Nanobody designs against an archaeal thioredoxin

The target is thioredoxin from a Candidatus Bathyarchaeota archaeon.

Target sequence: MHSEDFMRGILRAIDRYNMYRGKEANARLVFANRSKIIVEFTGPFCYSCGFYDWIDDLRYEFMDELNLDIKIASMDEVKLGVYNVVYTLG

Starting nanobody, numbered sequentially along the chain: QVQLVQSGGGLVQAGGSLRLSCAASVRLSDLLLIGWYRQAPGKQRELVADIDKGGTINYADSGKGRFTISRDNAKNTVYLQMNRLKPEDTAVYYCHALPLANPGEEAWGQGTQVTVSS

The two are predicted to dock like this:
Amino acid sequence: MHSEDFMRGILRAIDRYNMYRGKEANARLVFANRSKIIVEFTGPFCYSCGFYDWIDDLRYEFMDELNLDIKIASMDEVKLGVYNVVYTLG
Amino acid sequence: QVQLVQSGGGLVQAGGSLRLSCAASVRLSDLLLIGWYRQAPGKQRELVADIDKGGTINYADSGKGRFTISRDNAKNTVYLQMNRLKPEDTAVYYCHALPLANPGEEAWGQGTQVTVSS
């Protein structure tokens, strides 16, 4: 996949995710290279629903757009309601 | 702002080995990502290897099996061990990191030349 197509796929995935989930867990692209995608999630999270499902929803959007196997490598709360999530490619 | 100070590099014969070092001004646990890029003359900068906060390591195909990224948390230092070097590994190598608190403020090392002679 050419680098322009790769970045467009990432952005489409995030835009689609935010359309359906953004009020509860808004995703913002922080960084991407050929091995990692890093996303900041903000918003009022459903504590009883588990935050993992929301970051996993974006993982599926990435896999759909990029046709790559993607895993969640880490999630870190940097302050209340703000998480940094690292997705790994390949 | 994170500072990255590189050391190592130099001239080596094909088949030889080098270890590059990158010392960060913060704890490695304060980084979301740290790794190595390289840029050969006339080419674009390309990823060599990185390691994220979760400990997942990725290698670019060009160095896979020959290069090893590692870290020493006590010294806030990341290493790139390069074995079985080839002339096509000749490039300027750059350390790169993303801080956890402000990931948009990425940091780059000063660069170190690696030259592999045949």

All structures and outcomes here come from computer prediction, and none has been measured in an experiment.

Lys53→Tyr, in CDR2 of the nanobody, is expected to reduce affinity relative to the starting design, which serves as the parent. Lys53 lies against target Asp76, and the tyrosine mutant has no reliably predicted binding mode. Removing a positive charge beside an acidic residue may be costly in this setting.

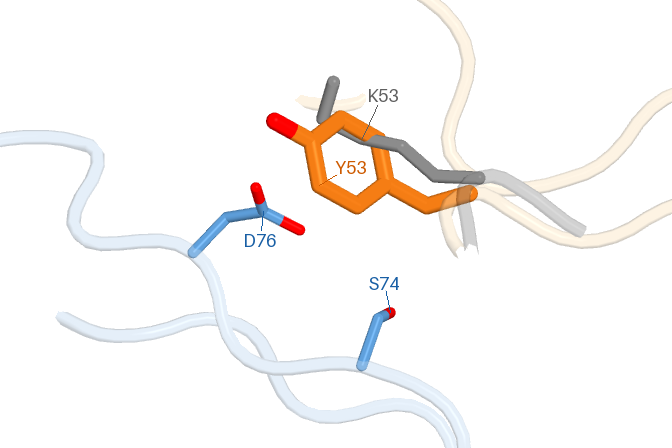
Lys53→Tyr overlaid on the parent's pose near target Ser74 and Asp76, with the old side chain gray, the new one orange and target residues blue. In every panel, a dashed line is a polar contact in that particular model; only those that persist from model to model count as bonds in the text.

Leu100→Phe, in CDR3, is also predicted to lower affinity. The leucine rests on target Asp76 and Val78, and its backbone hydrogen-bonds to target Asn84. With phenylalanine the complex becomes uncertain, perhaps because a rigid ring fits this surface less well.

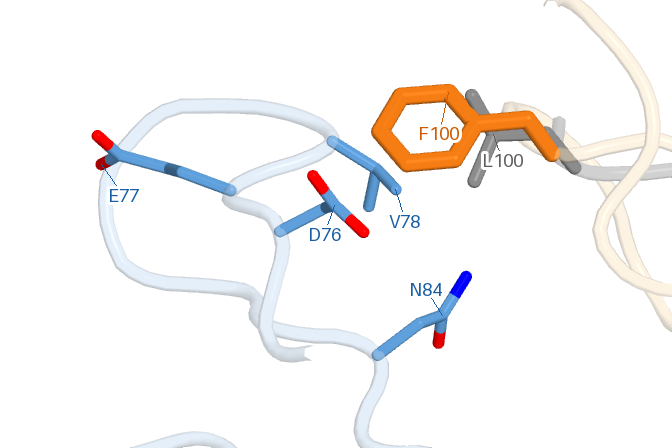
Leu100→Phe with target Asp76, Glu77, Val78 and Asn84.

With Asp50→Leu, in CDR2, affinity is expected to fall. Asp50 forms a salt bridge with target Lys36 and hydrogen bonds with target Asn33 and Ser35. A leucine side chain can make none of these, which probably explains why the mutant cannot be placed with confidence.

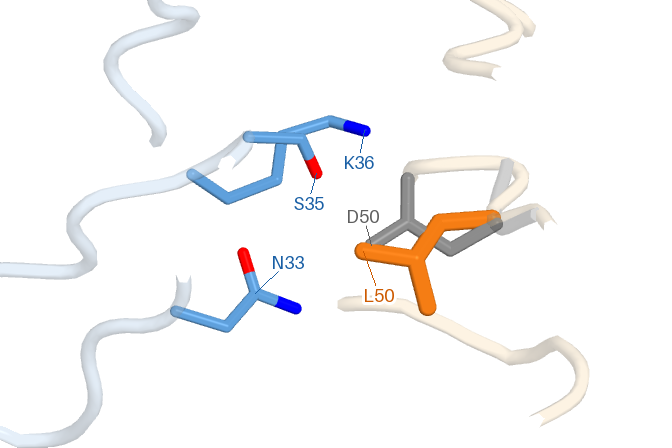
Asp50→Leu overlaid on the parent's pose, with target Asn33, Ser35 and Lys36.

Leu98→Val, in CDR3, is expected to enhance affinity. Leucine touches target Phe31, whereas valine touches both Phe31 and Ile38. Elsewhere, binder Leu32 reaches target Val86, the backbone of binder Thr56 hydrogen-bonds to target Lys36, and binder Asn58 bonds to target Thr88. The shorter side chain may let the nanobody settle closer to these strands. This mutant becomes the parent.

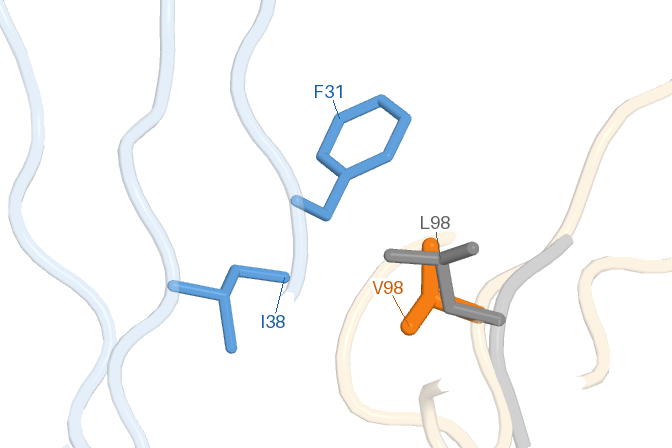
Leu98→Val with target Phe31 and Ile38.

Asp52→Ser, in CDR2, is expected to reduce affinity sharply. Asp52 lies against target Lys36 and Val86 and gives the lysine a second salt bridge. No dependable pose emerges with serine, suggesting that this parent relies on that extra negative charge.

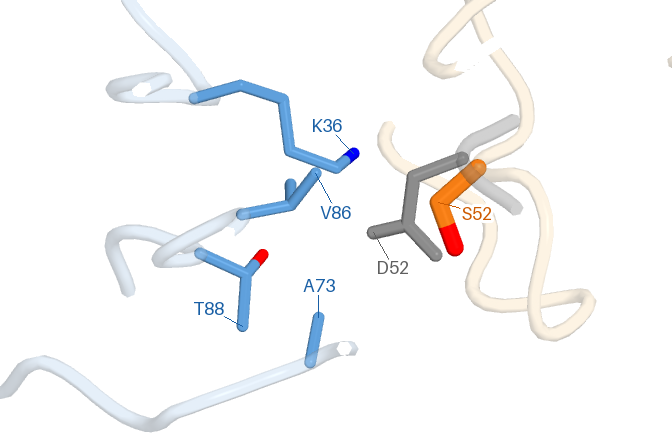
Asp52→Ser overlaid on the parent's pose, with target Lys36, Ala73, Val86 and Thr88.

For Leu32→Glu, in CDR1, the prediction is a large loss of affinity. Leu32 covers target Ile38, Asn84 and Val86, a mostly nonpolar patch. The mutant's placement is uncertain, but burying a carboxylate here would probably cost both hydration and hydrophobic contact.

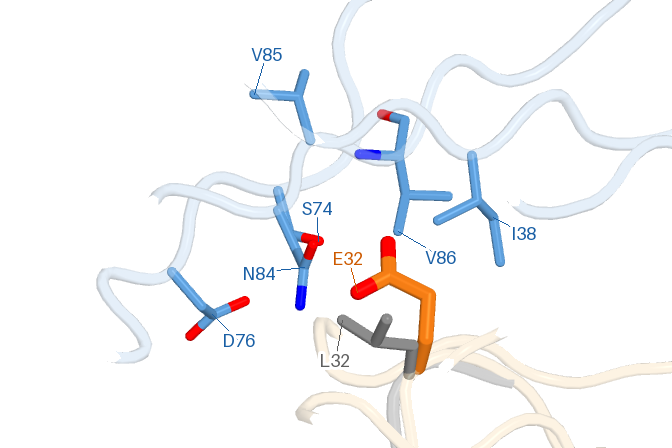
Leu32→Glu overlaid on the parent's pose, with target Ile38, Ser74, Asp76, Asn84, Val85 and Val86.

Gly54→Ala + Thr56→Ser + Val98→Leu is expected to reduce affinity greatly. In the parent's CDR2, Gly54 only grazes target Ala73 and Ser74, while Thr56 touches target Thr88 and bonds through its backbone to target Lys36. Val98 contacts target Phe31 and Ile38. The mutant has no trustworthy pose. Restoring leucine undoes an earlier gain, but this combination cannot show how much each replacement contributes.

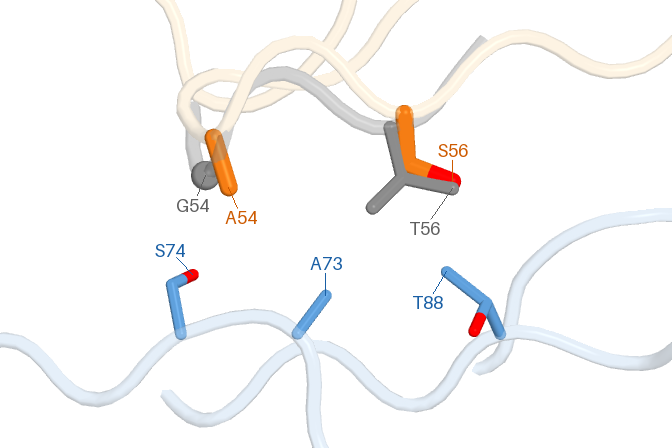
Thr56→Ser and Gly54→Ala with target Ala73, Ser74 and Thr88.

Thr56→Ser alone is expected to enhance affinity greatly. Serine keeps both the backbone bond to target Lys36 and the contact with target Thr88. Around it, binder Leu47 meets target Ser35, and binder Asn58 trades its bond to Lys36 for one to the Ser35 backbone. Dropping a methyl group may let CDR2 seat more comfortably, though the contacts hardly account for so large a gain. The preceding loss therefore seems to come from the other two replacements or from the combination. Ser56 joins Val98 in the parent.

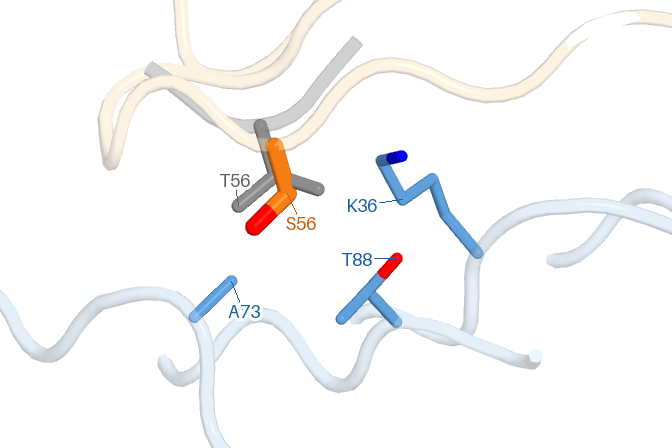
Thr56→Ser with target Lys36, Ala73 and Thr88.

On this parent, Lys53→Tyr is predicted to weaken binding markedly. Lys53 now forms a salt bridge with target Asp76, which tyrosine cannot reproduce, and the mutant again lacks a well-defined binding mode.

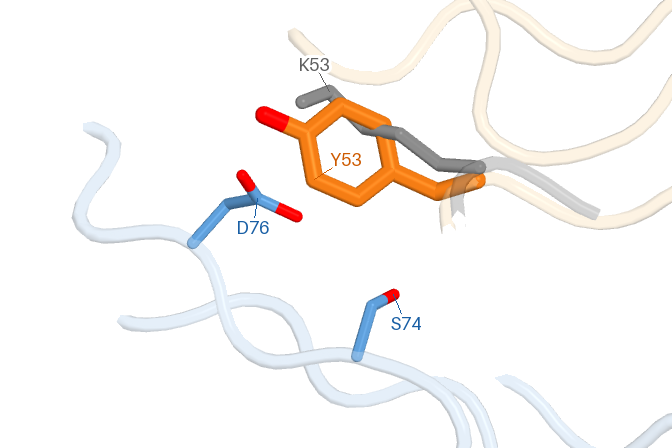
Lys53→Tyr overlaid on the parent's pose, with target Ser74 and Asp76.

Asp52→Ser + Lys53→Tyr + Asn58→Asp is expected to enhance affinity. The nanobody shifts, and CDR2 changes partners. Ser52 hydrogen-bonds to target Asp76 in place of the old contacts with target Lys36 and Val86. Tyr53 gives up the salt bridge and lies across target Asp76 and Val78, while the backbone of binder Gly54 also bonds to Asp76. Asn58 had hydrogen-bonded to target Ser35, Thr88 and Leu89. Asp58 keeps the Thr88 bond, touches target Ala73 and forms salt bridges with target Lys36 and Lys71.

In the framework, binder Tyr37 gains contact with target Ser35, and binder Leu47 moves from Ser35 to Lys36. In CDR1, Leu32 loses target Val86 and Leu33 loses target Phe31. Ser52 and Tyr53 were each unfavorable alone, so a plausible reading is that moving the negative charge from position 52 to 58 supports a pose in which both fit. Asp58 has not been tried alone, however, and the gain belongs to the set. All three are carried into the parent.

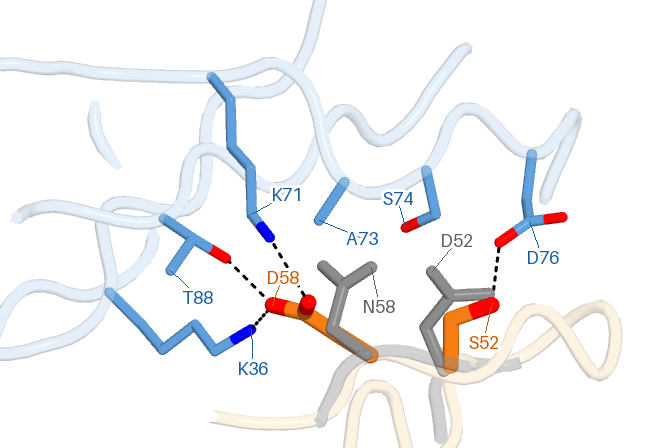
Asn58→Asp and Asp52→Ser, with the old binder overlaid on the new pose beside target Lys36, Lys71, Ala73, Ser74, Asp76 and Thr88.

Gly54→Ala is expected to reduce affinity steeply. Alanine touches target Asp76 but lacks glycine's backbone hydrogen bond to it, and binder Val98 loses target Ile38. The added methyl may crowd the aspartate or disfavor a loop shape that glycine adopts easily.

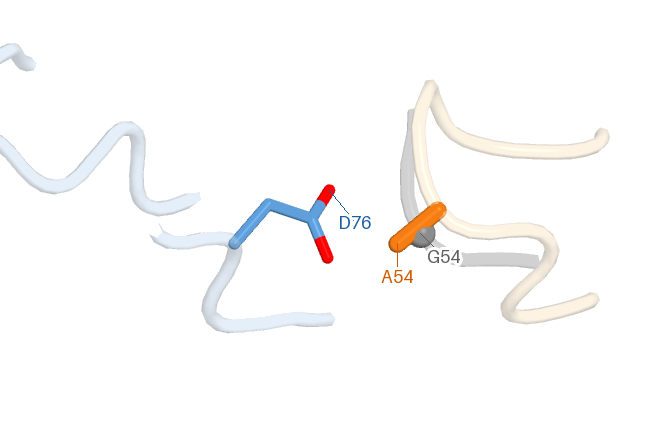
Gly54→Ala with target Asp76.

A large drop in affinity is also predicted for Gly54→Ala + Ala101→Arg + Pro103→Glu. Here Ala54 touches target Asp76 while keeping the backbone bond, and binder Tyr53 adds another. In CDR3, neither residue at 101 has a lasting target contact, and Glu103 loses proline's contact with target Val30. Ala54 is damaging by itself and could account for the result. If so, its cost goes beyond one missing hydrogen bond.

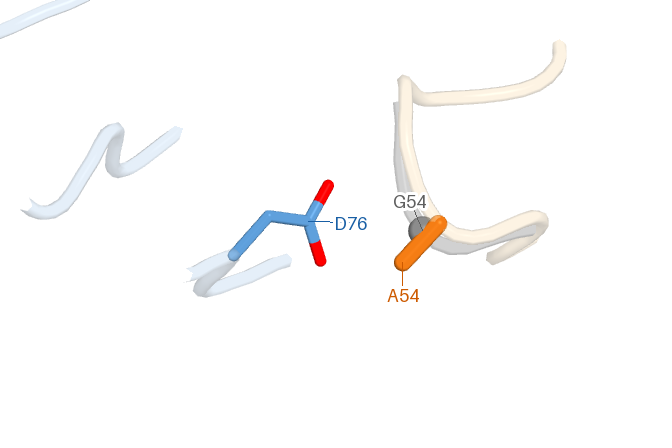
Gly54→Ala in the triple mutant, with target Asp76.

Asp58→Tyr is expected to reduce affinity. The ring merely rests on target Thr88, giving up the hydrogen bond there, the Ala73 contact and the salt bridges to target Lys36 and Lys71. Binder Leu47 slips from Lys36 back to Ser35. This supports the idea that a negative charge at 58 helps hold the shifted pose.

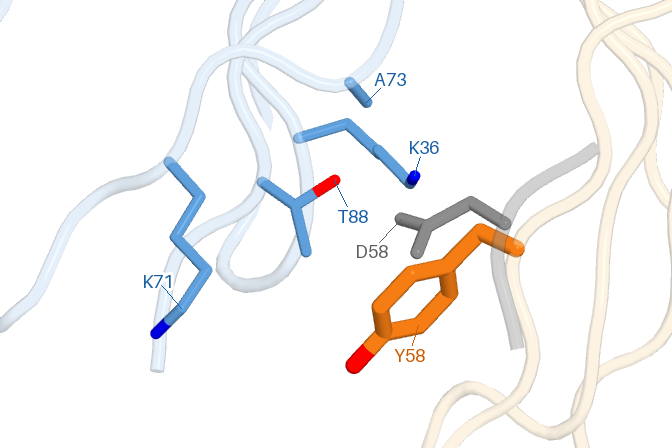
Asp58→Tyr with target Lys36, Lys71, Ala73 and Thr88.

Pro103→Glu should leave predicted affinity about the same. Glutamate makes no persistent contact, but binder Ala101 takes over proline's place against target Val30. Binder Asp58 and Leu100 lose their contacts with target Ala73 and Val78, respectively, with little net effect. This part of CDR3 seems adaptable, and the parent keeps its proline.

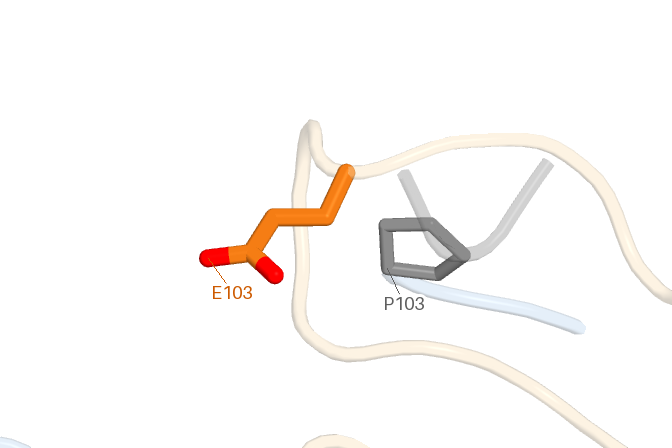
Pro103→Glu, with the old binder overlaid on the new pose and no target residue close enough to draw.

In the shifted pose, Leu100→Phe is expected to reduce affinity. Both side chains contact target Val78. Binder Pro103 leaves target Val30, and binder Gly104 forms a backbone-to-backbone hydrogen bond with it. The ring seems to rearrange CDR3 without finding a better fit.

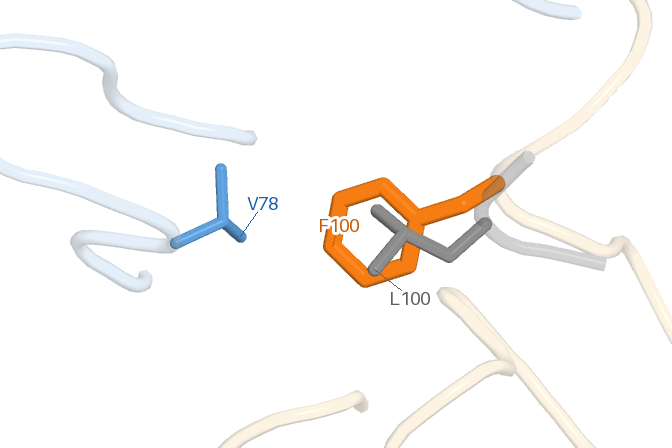
Leu100→Phe with target Val78.

Asp50→Gln is predicted to cost a great deal of affinity. Asp50 still forms its salt bridge with target Lys36, and the glutamine mutant has no convincing pose. Since a polar amide and leucine both fare poorly, the position probably needs the charge, and perhaps aspartate's short reach too.

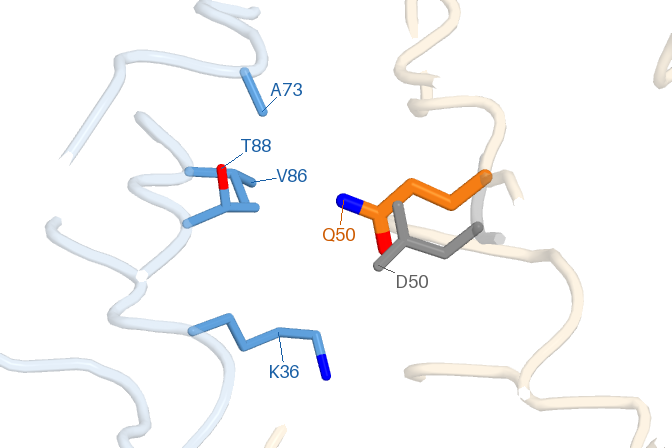
Asp50→Gln with target Lys36, Ala73, Val86 and Thr88.

Tyr59→Leu, at the end of CDR2, is expected to make little difference to affinity. Tyrosine only brushes target Lys71 and leucine has no consistent contact, so the position appears peripheral. The parent is retained.

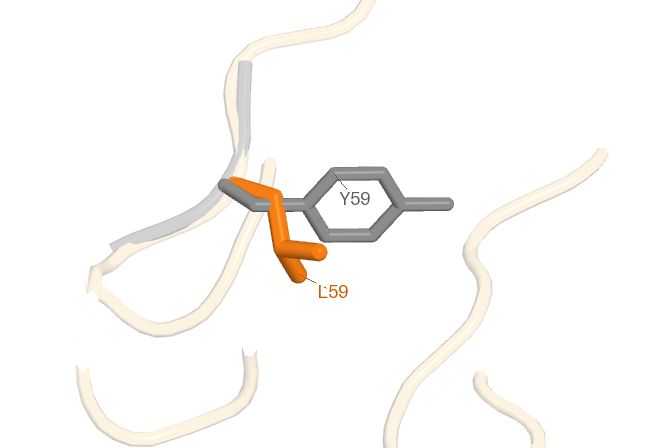
Tyr59→Leu, with no target residue close enough to draw.

Ser52→Tyr is expected to reduce affinity substantially. The ring spreads over target Ala73, Ser74 and Val86 but forfeits serine's hydrogen bond to target Asp76. Binder Asp58 loses its salt bridge to target Lys36, Leu47 moves from Lys36 to Ser35, and Leu33 leaves target Ile38. A new bond from binder Tyr37 to Lys36 does not compensate. The bulk probably disrupts the network around that lysine.

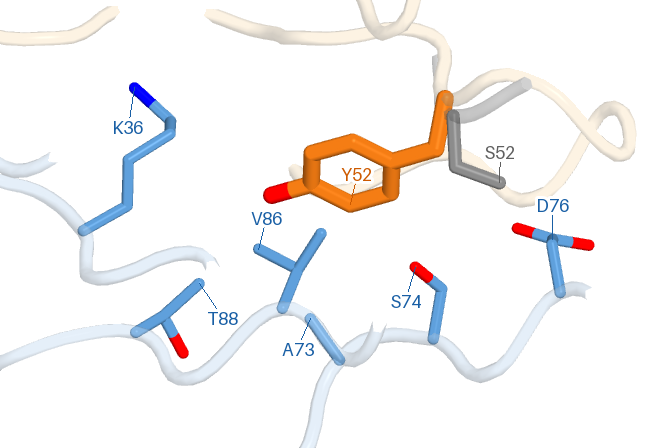
Ser52→Tyr with target Lys36, Ala73, Ser74, Asp76, Val86 and Thr88.

With Leu100→Trp, lower affinity is expected. Tryptophan keeps the contact with target Val78 and extends to target Lys79, and binder Gly104 again bonds to the backbone of target Val30. The added contacts do not explain the loss, but the result agrees with phenylalanine in suggesting that an aromatic ring suits this site less than leucine.

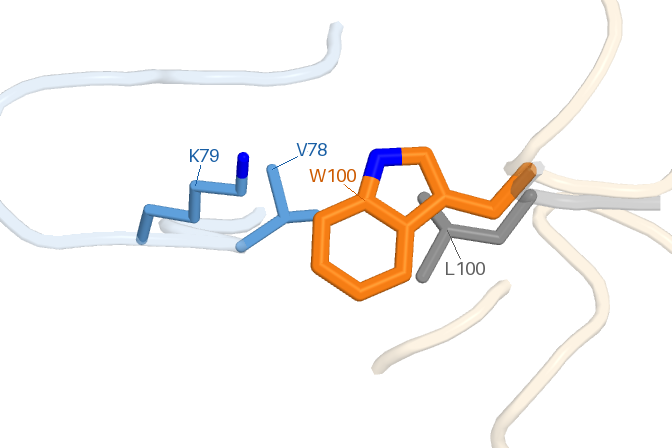
Leu100→Trp with target Val78 and Lys79.

The best design overall carries Asp52→Ser + Lys53→Tyr + Thr56→Ser + Asn58→Asp + Leu98→Val. Its interface is modelled with confidence, and its predicted affinity is far above that of the start.

Final sequence: QVQLVQSGGGLVQAGGSLRLSCAASVRLSDLLLIGWYRQAPGKQRELVADISYGGSIDYADSGKGRFTISRDNAKNTVYLQMNRLKPEDTAVYYCHAVPLANPGEEAWGQGTQVTVSS

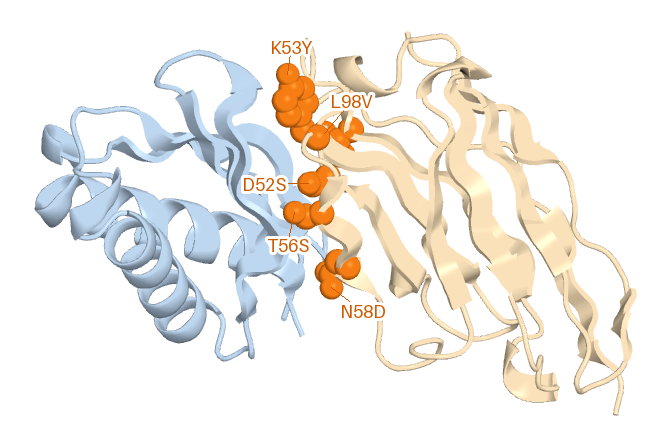
The final complex, with the target pale blue, the binder pale orange and side chains that differ from the start shown as orange spheres.

The predictions favor a binder that meets target Lys36 with two acidic side chains. In the final pose these are binder Asp50 and Asp58, the latter also reaching target Lys71 and Thr88. Target Asp76 is served by hydrogen bonds from binder Ser52 and the Gly54 backbone, with Tyr53 lying over it and Val78. Ser52, Tyr53 and Asp58 are best transferred together, because the first two are unfavorable singly in the earlier pose. Small residues suit the rest of this loop: glycine at 54, and serine at 56, which ends up against target Ser74.

The nonpolar patch of target Phe31, Ile38 and Val86 favors aliphatic side chains, supplied by binder Leu32, Leu33 and the compact Val98, with binder His96 and Glu106 also touching Phe31. Leucine is the preferred residue tried at binder position 100, against target Val78. The replacements to avoid are a neutral residue at 50 or 58 in the final pose, a charge at 32, alanine at 54, and an aromatic ring at 52 or 100. Binder positions 59 and 103 tolerate the replacements tried, while the like-charge pairing of binder Lys64 with target Lys71 remains unexplored.